Changing a minibinder against a YecA family protein

Target, a YecA family protein from Pseudomonadota (possibly one domain of it): MTYRSVEAILEQQDADLGAAEAHGIATGMLCVEIRADAENWLRELIDDEQQLIDEDKALLHGVFEKTRVLLENQNEDFAFDLLMPEDDDPLDEQVEALRCWCQGFLFGVGYAQTGSDWPGDTAEVMRDMIELTKIDTDVGDEDDENALVELREYVRAAVFTVRDQFAELGQSQPH

Starting binder, 79 residues: RRRRRSSSSSSRRSGGSISIKDLAELLRENVIENGTLGLDRLPIYFISLTEALLERGRINDEEAIELLEKFAEIYEALQ

Folding the sequences together gives this model.
């Protein structure tokens, strides 16, 4: 439901990206900086956010703030998930959404970077994210479905790794 | 003027693409051999993956137990 609602808002606004990529950007921004401003995220999605009706803006803000809440508290890790099509949606749509989500995550992690090397295991995880953006979407069999489940769970775990690495870096670099 | 998102073109789909099955296998091997996610995250990842497969009907209860037993052996070997 949320996936289709965000997708519809972005299509109506003639945005260059879909809901999965938008959520990937939000997740990447928040992994690097848990205090990231939702307005910076909205600015990346929609050229003229003043055209948004209040209900749509509130929905998009809600997606960003829920993502913040889930990433901010490690006890909520089990509740964090990628914003993706439903399991009963076409497999190629799901795979394309995962590919797009990873593209967004790469952008979001890079959004606030000032040229520093990535901390700890983050560089290795980000190389894996780059490979995920290259997935062939010509899919259809049961083994492809199982692979998608495995990759989704890998990406979820990778998010927690990146968040934890940047949280440690942020604690050592006051203002 | 905002550039429209182009629809996927079949003329470019074959270049540089990675099979989803091959990538899943590669990343699995990286986790097992190189500890890409870190040892602290491996048990949570293994359990979460097993639960995701079970919830989606990809494995049954017996297969889930067998998978968790394999993951425990892998984790022990990495320590």

The site is mostly helical and rich in acidic residues. Much of it lies along the target helix running through Glu142 to Thr161, where Ala147, Val149, Leu151, Tyr154 and Ala157 offer nonpolar surface between the charges. The binder meets it with two helices and their adjoining loops. Every structure and binding outcome here comes from prediction, and nothing has been measured. Each variant is compared with the parent sequence, the best design so far, which stays the same unless a replacement is stated.

1. Problem: What does L49S, in the binder's second helix, do? Solution: Predicted affinity decreases. Leu49 packs against target Val149, Glu150 and Glu153, whereas serine only grazes the two glutamates. Nearby, binder Tyr45 loses its packing on target Ala157, and binder Ser48 its hydrogen bond to target Arg156. A small polar side chain probably leaves this part of the helix poorly covered.

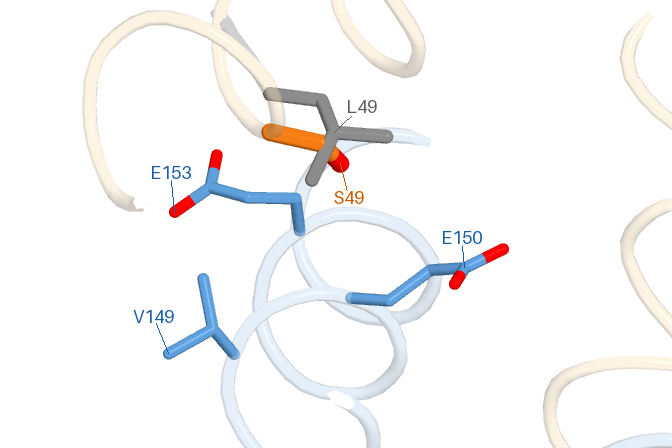
L49S beside target Val149, Glu150 and Glu153, with the old side chain in gray, the new one in orange and target residues in blue. Throughout, dashed lines are the polar contacts of just the one model drawn; the text follows the consensus of the predictions, so the two can differ.

2. Problem: How does R56P, late in the binder's second helix, fare? Solution: It is predicted to destabilize the complex. Arg56 forms a salt bridge with target Asp87 and packs on target Val149, although it lies near the like charge of target Arg152. Proline keeps no steady contact. Those losses may explain the result, as may proline's tendency to disrupt a helix.

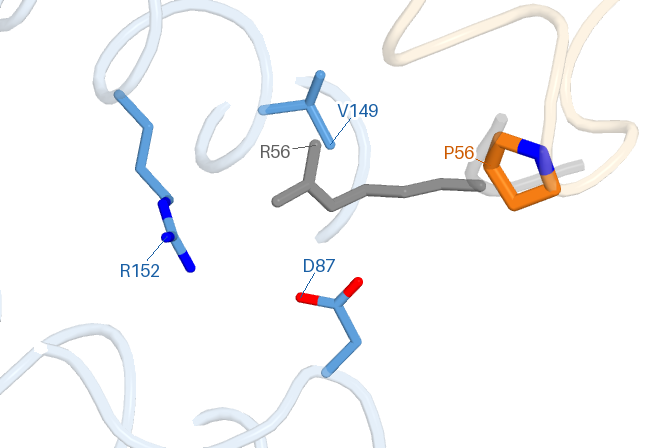
R56P with target Asp87, Val149 and Arg152.

3. Problem: What follows from R3K, in the binder's N-terminal tail? Solution: The change is predicted to be neutral. Arg3 only brushes target Asp16, and lysine finds no lasting partner, so there seems to be little at stake here.

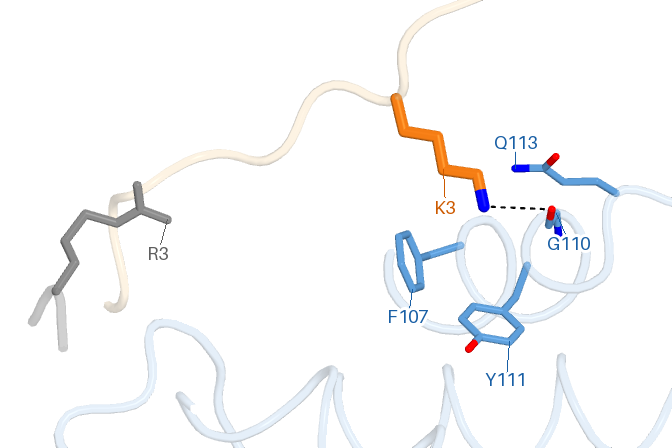
R3K, with the old binder laid onto the new pose, and target Phe107, Gly110, Tyr111 and Gln113.

4. Problem: What about R4S, at the next tail position? Solution: Predicted affinity is essentially unchanged. Arg4 also has only a glancing contact with target Asp16, and serine has no steady one. Even against an acidic target, a positive charge apparently adds little without a firm partner.

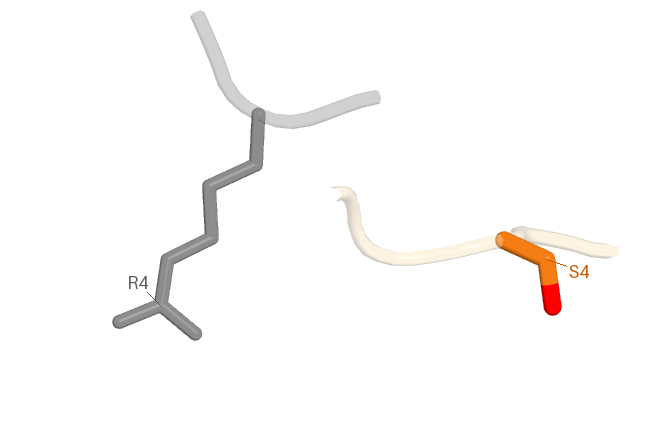
R4S, with the old binder laid onto the new pose and no target residue close enough to draw.

5. Problem: How does the binder respond to L49F in its second helix? Solution: The change is predicted to diminish binding. Phenylalanine packs on target Val149, Glu150 and Glu153, just as leucine does, so its own contacts do not explain the result. Binder Tyr45 gains a hydrogen bond to target Glu150 but again loses target Ala157. With serine also disfavored, leucine's size and shape may be what lets its neighbor sit well.

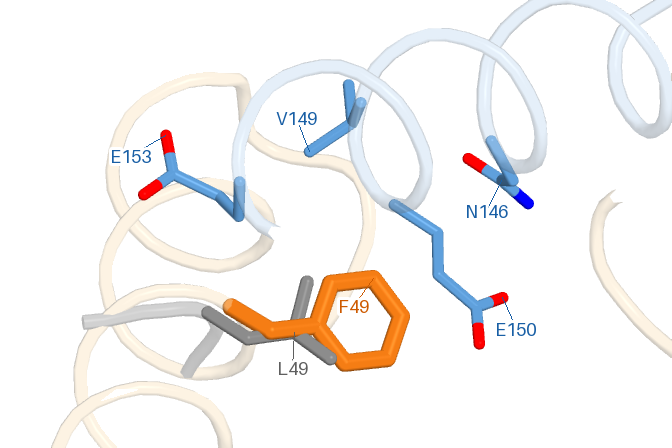
L49F with target Asn146, Val149, Glu150 and Glu153.

6. Problem: What is the effect of R58K, in the loop after the binder's second helix? Solution: Predicted binding stays about level. Arg58 forms a salt bridge with target Glu145 and packs on target Asn146. Lysine does both and adds a salt bridge to target Glu142. Either positive residue seems to suit this acidic patch, and the extra ion pair brings no evident gain.

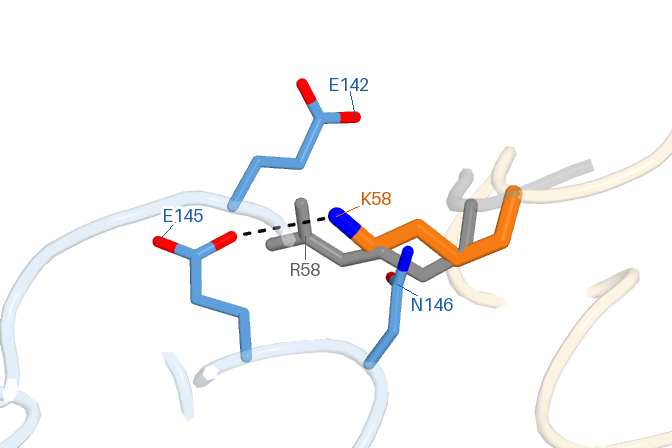
R58K with target Glu142, Glu145 and Asn146.

7. Problem: What happens with I20V, in the binder's first helix? Solution: The complex is predicted to be about as stable as before. Ile20 sits among target Val95, Asp144, Ala147, Leu148 and Leu151. Valine lets go of Leu148, keeps the rest, and picks up target Ile135 and Val139. This largely nonpolar pocket appears to accept either branched side chain.

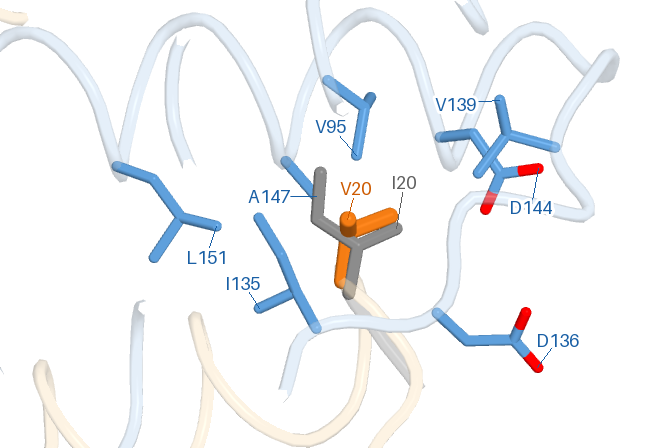
I20V with target Val95, Ile135, Asp136, Val139, Asp144, Ala147 and Leu151.

8. Problem: What do L53W, in the binder's second helix, and R58K do together? Solution: Predicted affinity increases, and this variant becomes the parent sequence. Leu53 packs on target Val149, while the broader tryptophan ring also covers target Asn146. Lys58 forms salt bridges with target Glu142 and Glu145 and now hydrogen-bonds to Asn146. Since R58K alone is predicted to be neutral, tryptophan is the likelier source of the gain, though it may depend on the lysine.

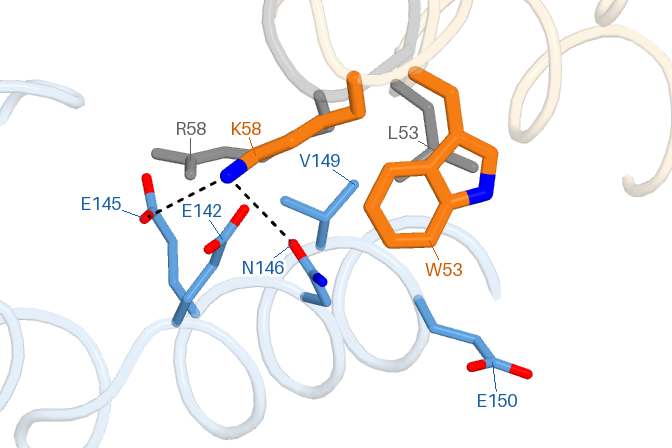
L53W and R58K with target Glu142, Glu145, Asn146, Val149 and Glu150.

9. Problem: How does I18M, in the loop before the binder's first helix, turn out? Solution: It is predicted to be deleterious. Both residues make backbone hydrogen bonds with target Lys134 and Asp136, but methionine lacks isoleucine's packing on Lys134. Binder Lys58 also loses its salt bridge to target Glu142 and its hydrogen bond to target Asn146. Branched isoleucine may hold this loop in shape better than flexible methionine does.

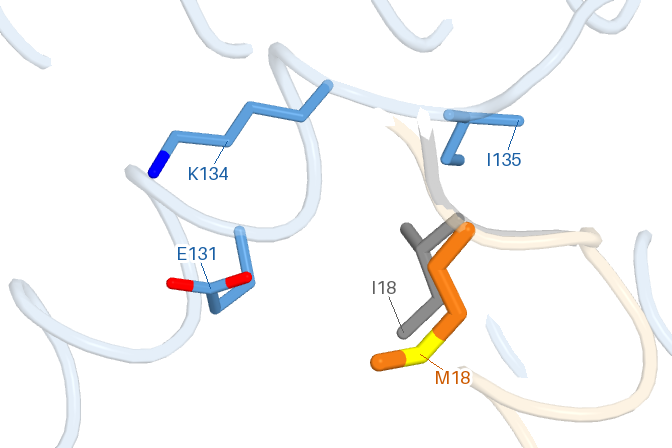
I18M with target Glu131, Lys134 and Ile135.

10. Problem: What comes of L23F, in the binder's first helix? Solution: Predicted affinity hardly moves. Leu23 packs on target Glu131 and Leu132, and phenylalanine extends that to target Asp128, Ile135 and Leu151. Meanwhile, binder Ile18 loses its packing on target Lys134, which may offset the gain. There seems to be room for a ring, but touching more residues does not guarantee a better prediction.

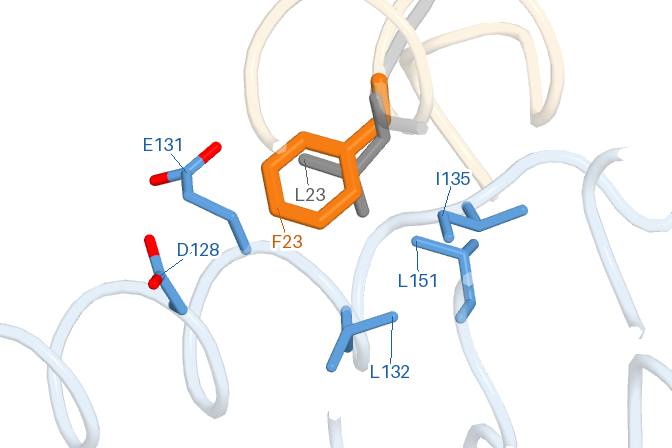
L23F with target Asp128, Glu131, Leu132, Ile135 and Leu151.

11. Problem: What does V31A, further along the binder's first helix, do? Solution: Predicted affinity decreases. Val31 packs against the ring of target Tyr154, which alanine can hardly reach. New contacts from binder Leu23, Ala24 and Leu27 do not compensate, suggesting that nonpolar cover on this tyrosine matters.

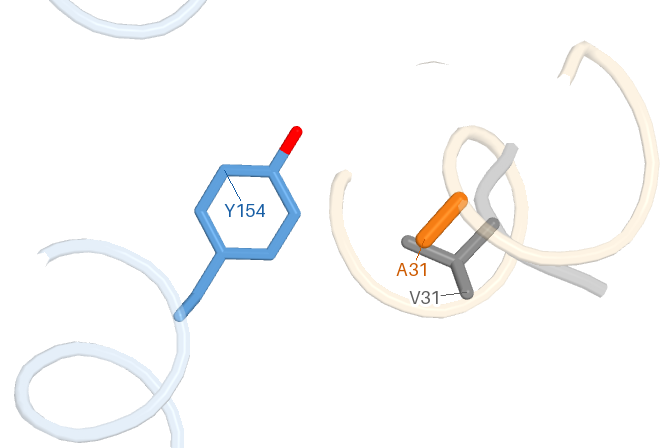
V31A with target Tyr154.

12. Problem: How does the binder fare with I18K in the loop and R41L in the second helix? Solution: The pair is predicted to destabilize the complex. Lys18 keeps the backbone hydrogen bonds and gains a salt bridge to target Glu131, but gives up packing on target Lys134. Leu41 still packs on target Phe160, but loses arginine's salt bridges to target Asp77 and Asp164 and its contact with target Thr161. It also removes a positive charge close to target Arg163. Neither change is tested alone, so the decline cannot be assigned to either.

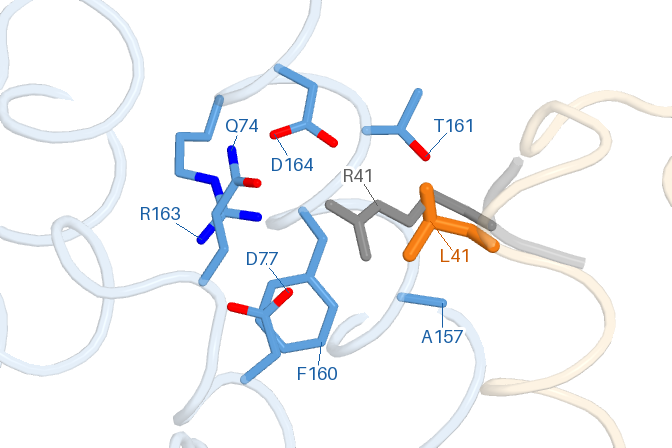
R41L with target Gln74, Asp77, Ala157, Phe160, Thr161, Arg163 and Asp164.

13. Problem: What is the effect of R3L, in the binder's tail? Solution: It is predicted to leave binding much as it is. Leucine makes no steady contact in place of arginine's faint one with target Asp16. Charged and nonpolar residues fare alike here, consistent with a position outside the main interface.

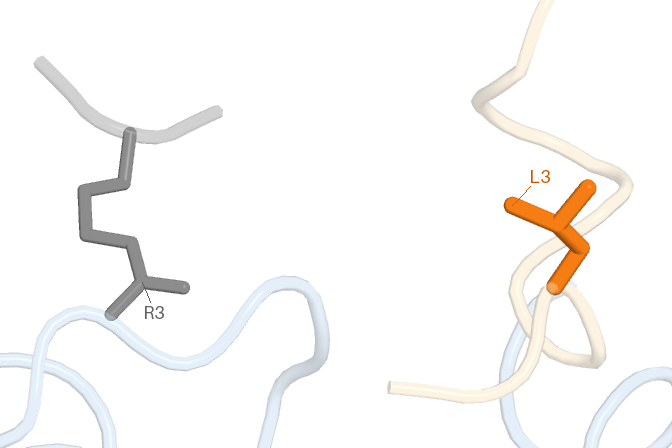
R3L, with the old binder laid onto the new pose and no target residue near enough to draw.

14. Problem: What follows from Y45F, in the binder's second helix? Solution: The change is predicted to diminish binding. Tyr45 packs on target Glu153, Tyr154 and Ala157, and phenylalanine loses Ala157. Binder Lys58 also drops its hydrogen bond to target Asn146. The tyrosine hydroxyl has no evident hydrogen bond to the target in the parent sequence, so it may instead help position the ring or suit the polar surroundings.

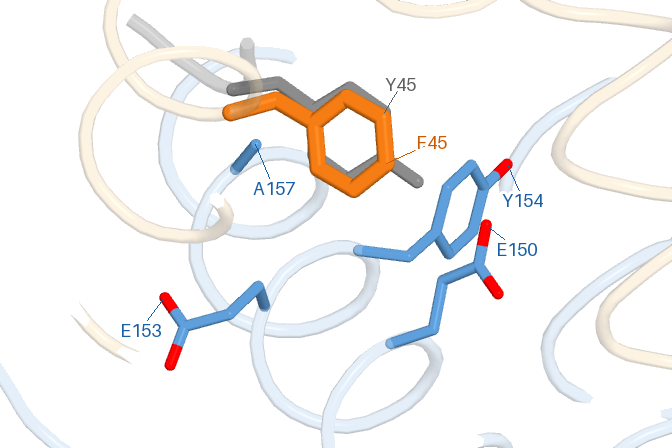
Y45F with target Glu150, Glu153, Tyr154 and Ala157.

15. Problem: What happens with I44F, in the same binder helix? Solution: The change is predicted to stabilize the complex and is carried into the parent sequence. Ile44 packs on target Phe78 and Phe160. Phenylalanine keeps both and also reaches target Asp77, Arg156 and Ala157, while binder Ser48 switches its hydrogen bond from target Arg156 to Glu153. The larger ring probably fills the space beside the target's aromatic residues more completely.

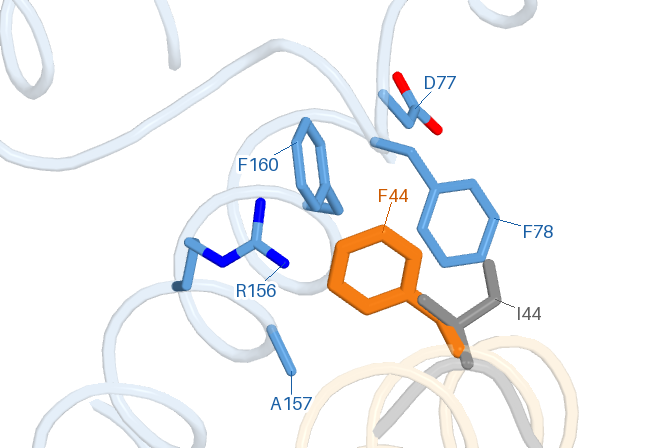
I44F with target Asp77, Phe78, Arg156, Ala157 and Phe160.

16. Problem: How does R41A, early in the binder's second helix, turn out? Solution: It is predicted to boost binding, and it joins the parent sequence. Arg41 forms salt bridges with target Asp77 and Asp164 and packs on target Phe160, whereas alanine only grazes target Ala157 and Thr161. Binder Thr36 gains packing on target Tyr154. The lost contacts do not explain an improvement, but relief of repulsion from target Arg163, or of crowding near binder Phe44, might. R41L also removes the charge, but comes with I18K and without Phe44, so it cannot settle the question.

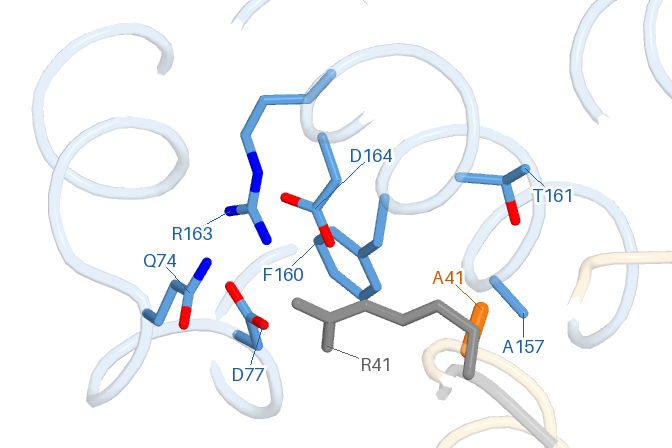
R41A with target Gln74, Asp77, Ala157, Phe160, Thr161, Arg163 and Asp164.

17. Problem: What do G38K, in the loop between the two binder helices, and L49R do together? Solution: Predicted affinity decreases sharply. In the parent sequence, Gly38 just brushes target Asp121, and Leu49 packs on target Glu150 and Glu153. The variant cannot be placed reliably on the target, so its contacts are unknown. Losing glycine may strain the loop, and arginine may fit poorly where leucine packs, but the two effects cannot be separated.

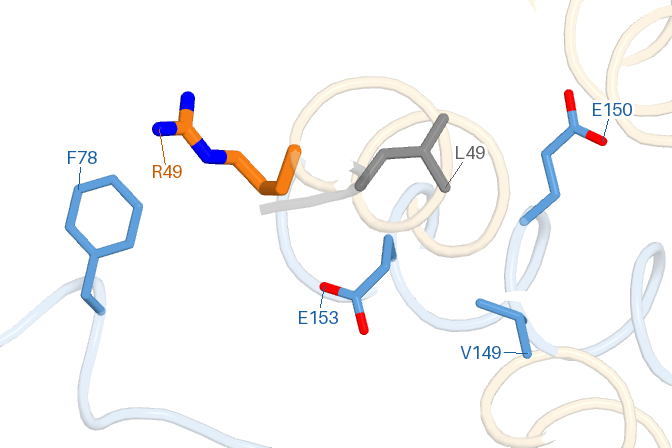
L49R, with the variant laid onto the earlier design's pose, and target Phe78, Val149, Glu150 and Glu153.

The best design overall is variant 16, carrying R41A, I44F, L53W and R58K. Its predicted binding is far better than that of the starting binder, and its interface is modelled with confidence.

Final binder: RRRRRSSSSSSRRSGGSISIKDLAELLRENVIENGTLGLDALPFYFISLTEAWLERGKINDEEAIELLEKFAEIYEALQ

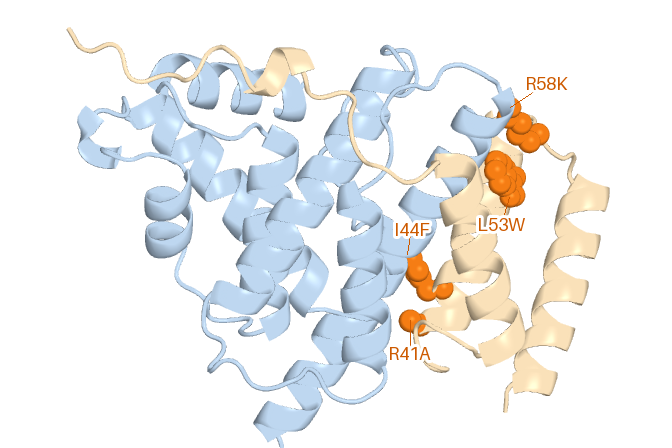
The whole final complex, with the target in pale blue, the binder in pale orange and the side chains that differ from the start as orange spheres.

For this target, the predictions favor well-fitted packing along the helix from Glu142 to Thr161. On the binder's second helix, that means phenylalanine at 44 against target Phe78 and Phe160, tyrosine at 45 reaching target Ala157, leucine at 49 over target Glu150 and Glu153, and probably tryptophan at 53 over target Asn146 and Val149. Alanine is preferred to arginine at 41. On the first helix, valine at 31 covers target Tyr154, position 20 takes isoleucine or valine, and position 23 takes leucine or phenylalanine. Isoleucine is favored at 18, where the binder's backbone pairs with target Lys134 and Asp136.

Positive side chains suit the acidic end of the site, with arginine at binder position 56 near target Asp87 and either lysine or arginine at 58 near target Glu145. Tail positions 3 and 4 seem to matter little. The predictions argue against proline at 56, serine or phenylalanine at 49, alanine at 31, phenylalanine at 45 and methionine at 18. They also disfavor the pair I18K with R41L and, most strongly, G38K with L49R.